# Minibinder replacements against an actinomycete winged helix-turn-helix regulator

The target is a winged helix-turn-helix transcriptional regulator from Actinomycetes.

Target sequence: MKEDGTLMSGTNIDVRALENSGAVNAWMRGILARVADKWGVLIMAVLSHGPLRYADLHRHVNGVSQRMLTLSLRRLERDGLIIRTVVPSTPPRVEYTLSEVGRSLYEQLLGLLNWAMAQENTIRESRRRFDAAYGDGGATADGDGDGGGEEA

Starting minibinder, 89 residues: SSSQVKKMLSSFLERLEKALKKIEKISNDDVKDELEKIVEKIRKDYDDVKSKSDSGSLSESDLFIVLLKILLAEDLVEEAKEEEKKEKK

Predicted starting complex, target first:
């Protein structure tokens, strides 16, 4: 068994070298942005069932504007996560499919969902203990999980 | 397991009902109508997922899609409420 750089949690990383390594930072930031993009994640999830046309995507991605759907699709296509195909027809139509790389990323997102569901009680308890210990002054900027549940 | 899926499905229904109650309080009729249509479509998707659960054909992707749509709908409702606050100053 070889211990490899991914196990070097105690290794100091030269922050200056990382700042000068803009291409690596841009690539990693791009992937993280796709994972954090709810529209993009939903698009990949819907495409996991098979190819869809633009109109079908717009219908399935509830509430997305045409502008935002187009932008999200272009971002996913640029990163190679979906494939855009122009189908010769009258009138011509566009179909979208999840690429092999896109499916691989989507499977990781399913794993993250499963992890989050398994940890729900643990995370809720941790948040409750934190809020009780610190008077809820800094952690309640509306972002906690039950912001909608408390009706005063 | 089947018990965990039932718990998730009950959670989905509860969140959709809560979203509808929040939408009911929105003053702008066009915004209210649009959000109600979104929630109605998600409810249809929920019904399909429940049917698949009952027949044993449900996939993780089916559950994930409904969850994501609920999350997005909740965000849209909160955005609409924030816009209404801006109109009042």
């Amino acid at each position: 068994m070889k211990e490899d750089g991914t196990l070097m949690s105690g290794t100091n990383i030269d922050v200056r070298a990382l700042e000068n390594s803009g291409a690596v930072n841009a690539w990693m930031r791009g992937i993280l942005a796709r994972v954090a993009d709810k529209w993009g994640v939903l698009i990949m999830a819907v495409l996991s069932h098979g190819p869809l046309r633009y109109a079908d995507l717009h219908r399935h991605v509830n509430g997305v504007s045409q502008r935002m759907l187009t932008l999200s699709l272009r971002r996913l296509e640029r990163d190679g996560l979906i494939i855009r195909t122009v189908v010769p027809s009258t009138p011509p139509r566009v179909e979208y499919t999840l690429s092999e790389v896109g499916r691989s990323l989507y499977e990781q997102l399913l794993g993250l969902l499963n992890w989050a569901m398994a940890q729900e009680n643990t995370i809720r308890e941790s948040r409750r203990r934190f809020d009780a210990a610190y008077g809820d002054g800094g952690a309640t900027a509306d972002g906690d999980g039950d912001g909608g549940g408390e009706e005063a | 397991s089947s018990s965990q899926v039932k718990k998730m499905l009950s959670s989905f229904l509860e969140r959709l009902e809560k979203a509808l109650k929040k939408i009911e309080k929105i003053s702008n009729d066009d915004v209210k109508d649009e959000l109600e249509k979104i929630v109605e479509k998600i409810r249809k998707d929920y019904d399909d997922v429940k049917s698949k659960s009952d027949s044993g054909s449900l996939s993780e992707s089916d559950l994930f899609i409904v969850l994501l749509k609920i999350l997005l709908a909740e965000d849209l409702v909160e955005e609409a409420k924030e816009e209404e606050k801006k109109e009042k100053k």

Binding has not been measured; every structure and effect here is a computed prediction.

## I42V + E60F

In the starting design, the first parent, binder Ile42 grazes target Asn62 and binder Glu60 hydrogen-bonds to target Asn114. After I42V + E60F, predicted affinity is lower. Val42 still grazes its neighbor, while Phe60 lies against target Asn114 and Met117 without the hydrogen bond. Either replacement could be responsible.

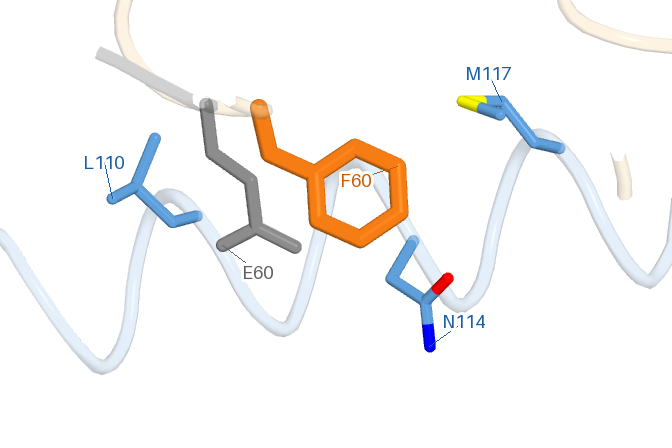
E60F, with the old side chain gray, the new one orange, and target Leu110, Asn114 and Met117 blue. Each close-up shows one of several predicted models, with close polar atoms joined by dashes; only those that persist from model to model count as bonds in the text.

## F64W

Binder Phe64 sits among target Val41, Tyr106, Leu109, Leu110 and Leu113. Predicted affinity for the F64W variant goes down. The binder shifts: Trp64 meets target Leu110, Leu113, Asn114 and Met117, and binder Glu79 pairs with target Lys38. The indole is probably too large for phenylalanine's hydrophobic pocket.

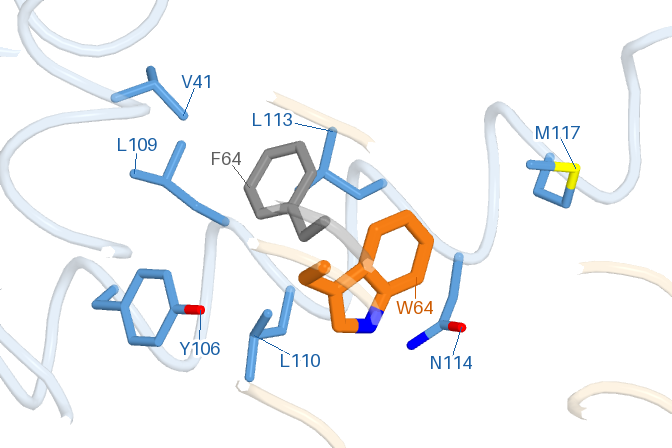
F64W with target Val41, Tyr106, Leu109, Leu110, Leu113, Asn114 and Met117.

## F64L + K69M

Binder Phe64 fills that pocket, while binder Lys69 touches target Leu42 and hydrogen-bonds to the backbone of target His60. F64L + K69M is expected to weaken the complex greatly. The binder cannot be placed reliably. Leucine may underfill the pocket, and methionine's side chain cannot donate the hydrogen bond, but the effects are not separated.

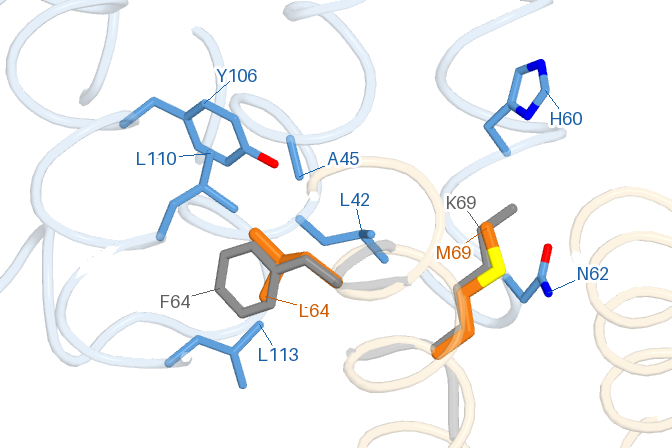
F64L + K69M overlaid on the parent's pose, with target Leu42, Ala45, His60, Asn62, Tyr106, Leu110 and Leu113.

## K41S

Binder Lys41 only brushes target Asn62. After K41S, modelled affinity is about the same, and the parent stays. Ser41 hydrogen-bonds to that asparagine, perhaps gaining little over bonding to water.

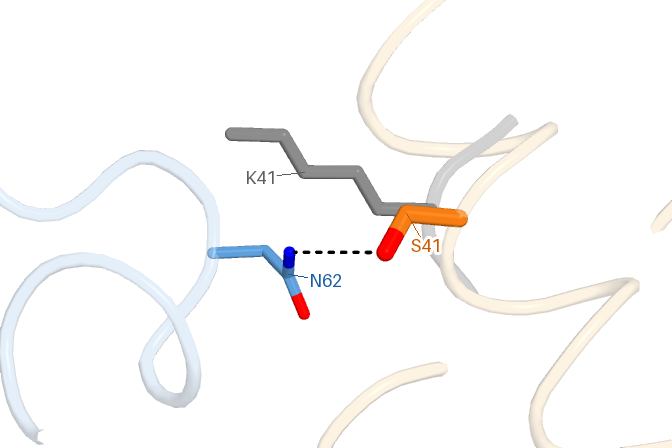
K41S beside target Asn62.

## K41R + F64W

This design replaces binder Lys41, near target Asn62, and the pocket residue Phe64. Predicted affinity for K41R + F64W falls. The binding arrangement is too uncertain to assign contacts, but the drop is consistent with that of F64W alone.

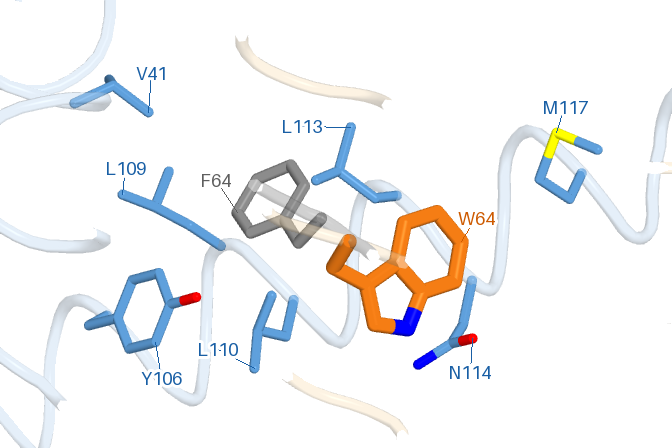
F64W among target Val41, Tyr106, Leu109, Leu110, Leu113, Asn114 and Met117.

## L68E + D75R

Binder Leu68 rests against target Val41 and Leu42, and binder Asp75 forms a salt bridge with target Lys38. L68E + D75R is expected to weaken the complex severely. No dependable placement emerges. Plausibly, Glu68 brings charge into a hydrophobic patch while Arg75 repels the lysine.

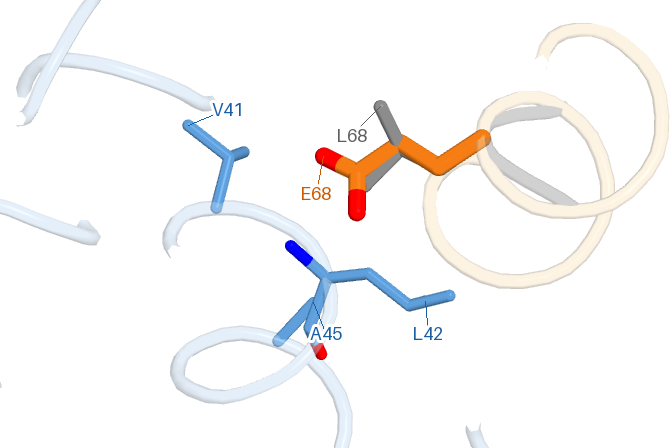
L68E overlaid on the parent's pose, with target Val41, Leu42 and Ala45.

## K18E + F64W

Binder Lys18 has no consistent partner, whereas Phe64 occupies the target's pocket. After K18E + F64W, computed affinity is lower. Glu18 finds no partner either. Trp64 again loses target Val41, Tyr106 and Leu109, and its hydrogen bond to target Asn114 apparently does not compensate.

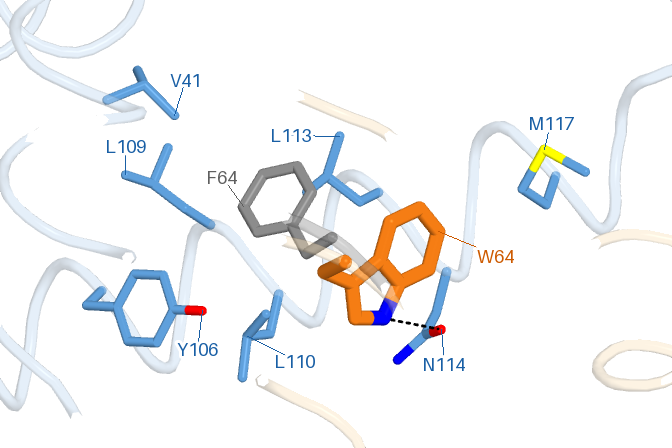
F64W near target Val41, Tyr106, Leu109, Leu110, Leu113, Asn114 and Met117.

## K7R + I38T

Binder Lys7, on helix 1, makes no lasting target contact; binder Ile38, on helix 2, lies against target loop residues Asn62 and Gly63. Predicted affinity for K7R + I38T goes up, and this design becomes the parent.

Arg7 forms a salt bridge with target Glu120. Thr38 touches target Asn62, which now also sits against binder Ile42 and Lys69 and hydrogen-bonds to the latter. The charge pair may help, as may a smaller side chain that lets the loop settle closer, but neither replacement is tested alone.

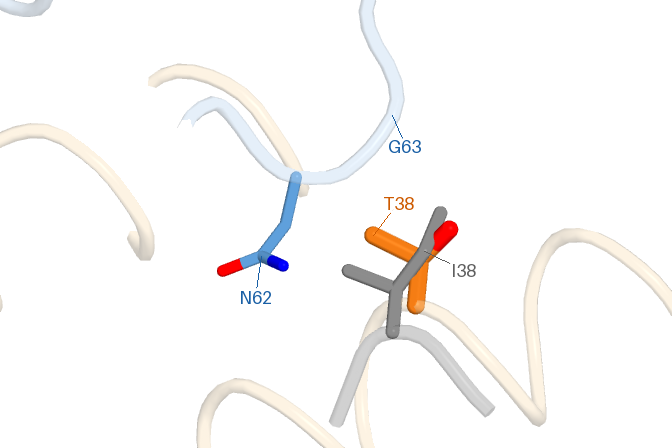
I38T with target Asn62 and Gly63.

## D45V + S61H

Binder Asp45 skims target Asn62, and binder Ser61 hydrogen-bonds to target Ser48 and Tyr106. D45V + S61H is expected to weaken the complex. His61 keeps the tyrosine bond and reaches target Leu110 but loses the serine bond. Val45 makes no regular contact, and binder Lys69 no longer rests against target Asn62. Either disturbed site could explain the decline.

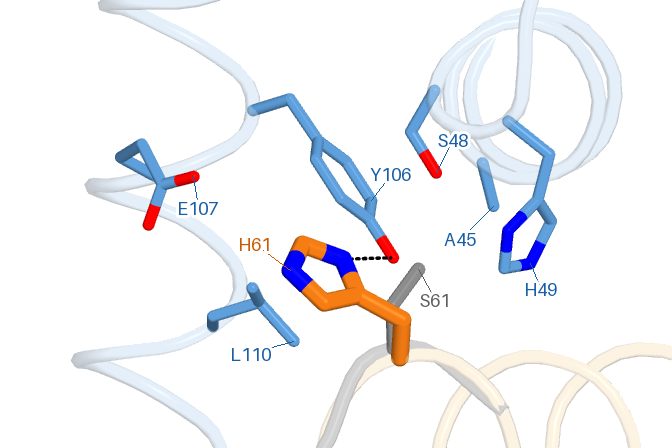
S61H with target Ala45, Ser48, His49, Tyr106, Glu107 and Leu110.

## L72I + K88N

Binder Leu72 nestles against target Lys38, Trp39 and Leu42; binder Lys88 has no stable partner. After L72I + K88N, predicted affinity is essentially unchanged, so neither is kept. Ile72 retains the same neighbors, Asn88 stays unengaged, and binder Ile65 gains target His49. An aliphatic side chain of equal size seems acceptable at 72.

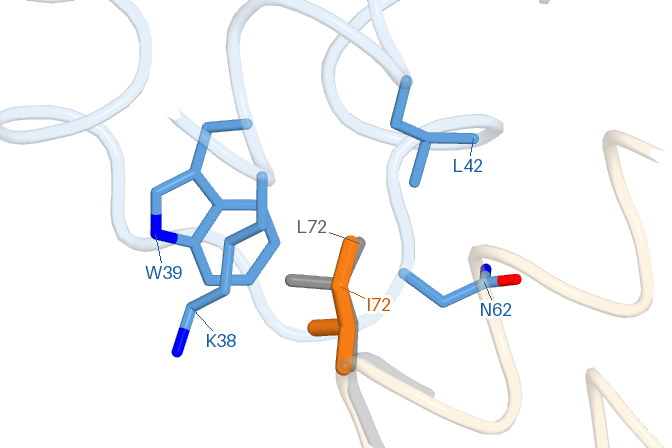
L72I with target Lys38, Trp39, Leu42 and Asn62.

## L72F

Here phenylalanine replaces binder Leu72 beside target Lys38, Trp39 and Leu42. Predicted affinity for L72F drops sharply. Phe72 loses the tryptophan. Elsewhere, binder Gln4 loses its hydrogen bond to the target's Met117 backbone, Ile42 loses target Asn62, and Phe64 loses target Val41. The ring probably disturbs how the whole binder sits.

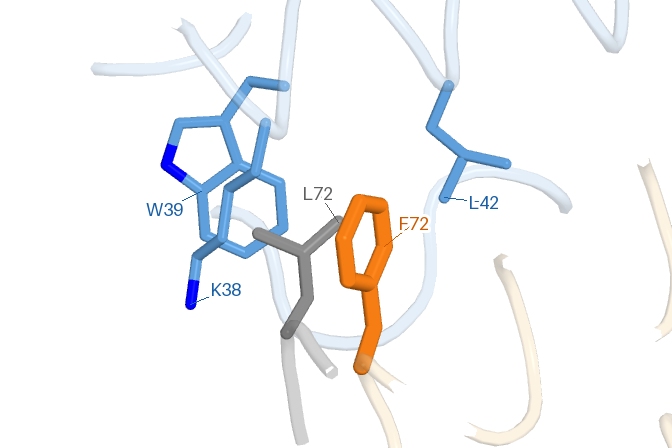
L72F with target Lys38, Trp39 and Leu42.

## I65L + L72F

Binder Ile65 touches target Ala45, and binder Leu72 adjoins target Lys38, Trp39 and Leu42. I65L + L72F is expected to weaken the complex greatly. Leu65 adds target Val46 and His49, but the losses seen with L72F alone recur, suggesting that the ring dominates.

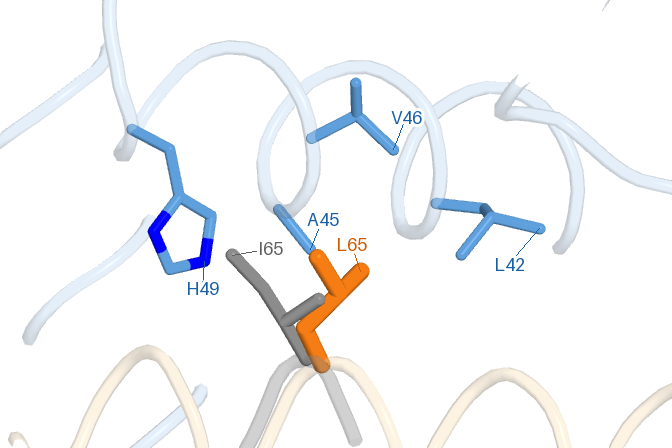
I65L with target Leu42, Ala45, Val46 and His49.

## L68F + L76I

Binder Leu68 covers target Val41 and Leu42, while binder Leu76 meets target Trp39 and Gly63. After L68F + L76I, modelled affinity is much lower. Phe68 keeps the same partners, Ile76 loses the glycine, and binder Asp75 loses its bridge to target Lys38. Added bulk at 68 or altered branching at 76 may misalign helix 3.

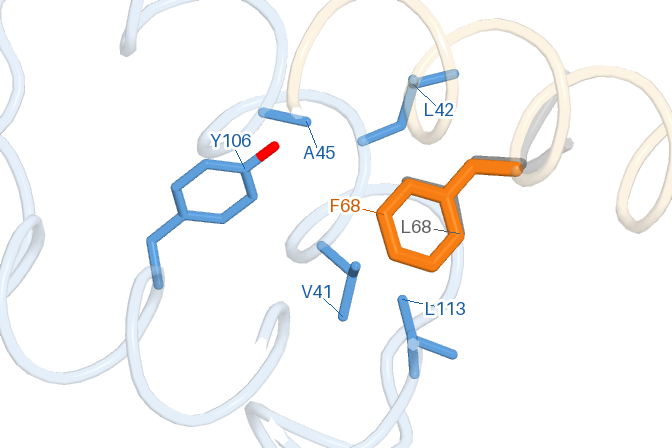
L68F with target Val41, Leu42, Ala45, Tyr106 and Leu113.

## L71D

Binder Leu71, on helix 3, has no persistent target contact. Predicted affinity for L71D rises, and it joins K7R + I38T in the new parent. Asp71 forms a salt bridge with target Lys38, which also pairs with binder Asp75 one turn away. The gain likely comes from placing another carboxylate beside this positive charge.

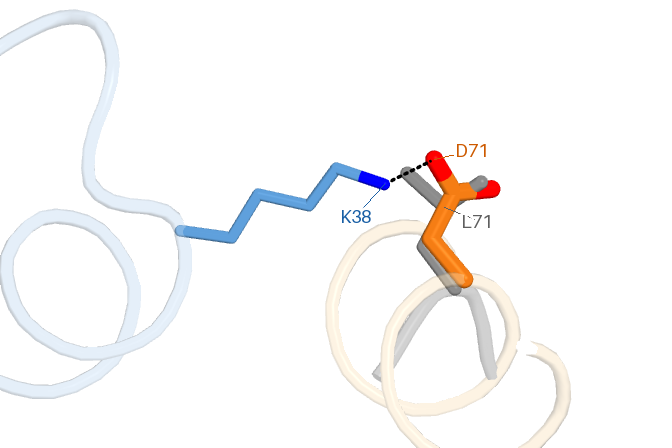
L71D beside target Lys38.

## D75F

Binder Asp75 shares target Lys38 with binder Asp71. D75F is expected to weaken the complex drastically. The binder's position becomes uncertain. Phenylalanine cannot form the salt bridge and adds bulk, and Asp71 apparently cannot make up for this.

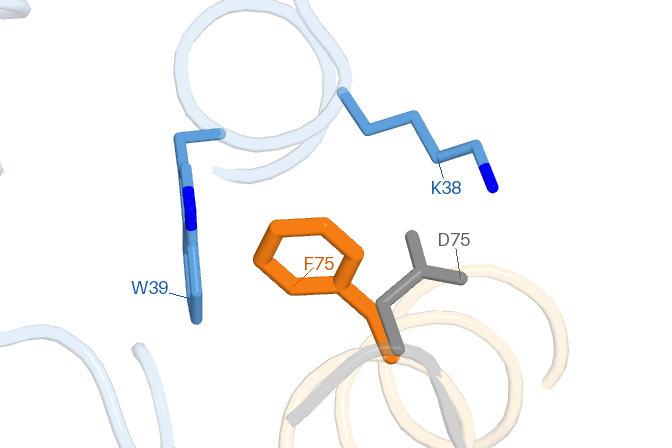
D75F overlaid on the parent's pose, with target Lys38 and Trp39.

## L72W

Binder Leu72 contacts target Lys38, Trp39 and Leu42. After L72W, computed affinity is far lower. Trp72 keeps only target Trp39 and reaches target Asn62 and Gly63. That asparagine gains binder Lys41 but loses binder Ile42 and Lys69. As with phenylalanine, the ring seems too bulky for leucine's place.

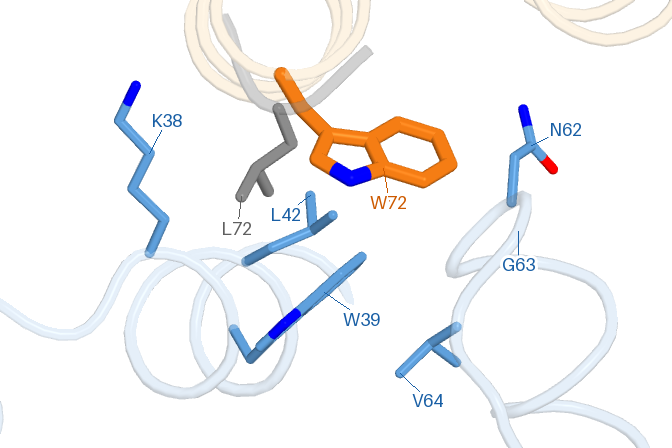
L72W with target Lys38, Trp39, Leu42, Asn62, Gly63 and Val64.

## L67V

Binder Leu67 makes glancing contact with target Leu113. Predicted affinity for L67V goes down. Val67 keeps that contact, binder Leu63 gains target Met117, and binder Arg7 escapes the like charge of target Arg124. However, binder Asp71 loses its salt bridge and binder Lys69 stops resting against target Asn62. The cost may be indirect, since valine suits helices less well than leucine.

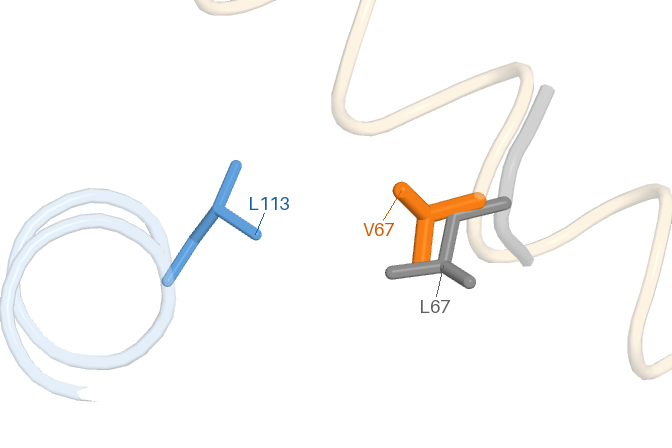
L67V beside target Leu113.

## E60K

Binder Glu60 hydrogen-bonds to target Asn114. E60K is expected to leave the complex about as strong, and the parent stays. Lys60 bonds to the same asparagine, whose neutral amide can both donate and accept, probably explaining why either charge serves.

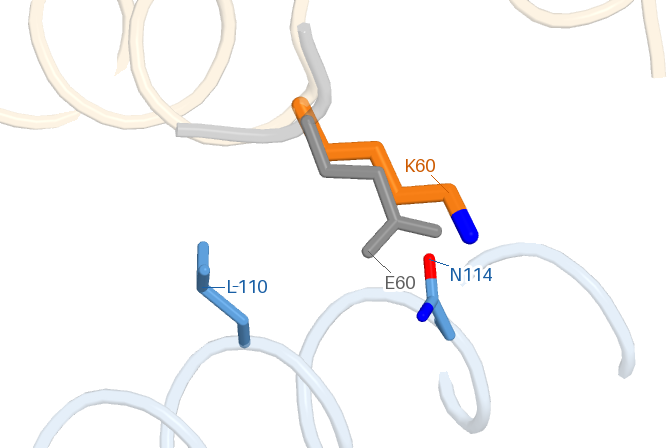
E60K with target Leu110 and Asn114.

## K7R + I38T + L71D

The best design overall carries these three replacements. It is predicted to bind far better than the start, with a confidently modelled interface.

Final sequence: SSSQVKRMLSSFLERLEKALKKIEKISNDDVKDELEKTVEKIRKDYDDVKSKSDSGSLSESDLFIVLLKIDLAEDLVEEAKEEEKKEKK

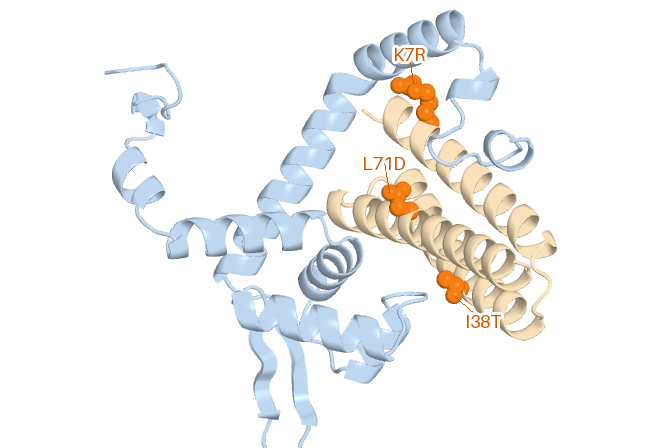
The final complex, with the target pale blue, the binder pale orange and the side chains that differ from the start as orange spheres.

## What the predictions favor

Binder helix 3 carries most of the interface. The predictions favor Phe64 in the pocket between target Val41 and the target helix bearing Tyr106 to Leu113, Leu68 against target Val41 and Leu42, and leucine or isoleucine at 72 beside target Trp39. Around this hydrophobic center, they favor binder Asp71 and Asp75 facing target Lys38.

Binder Arg7 and Thr38, near target Glu120 and Asn62 respectively, are favored as a pair. Binder Ser61, Leu68, Lys69 and Leu76 look worth keeping, though each is only replaced alongside another residue. Binder Leu67 is preferred to valine despite little direct contact, while position 41 accepts lysine or serine, and position 60 glutamate or lysine.

The predictions argue against tryptophan at binder position 64, aromatic rings at 72 and removing the acid at 75. On this target, they reward matching a nearby charge over enlarging a hydrophobic side chain that already fits.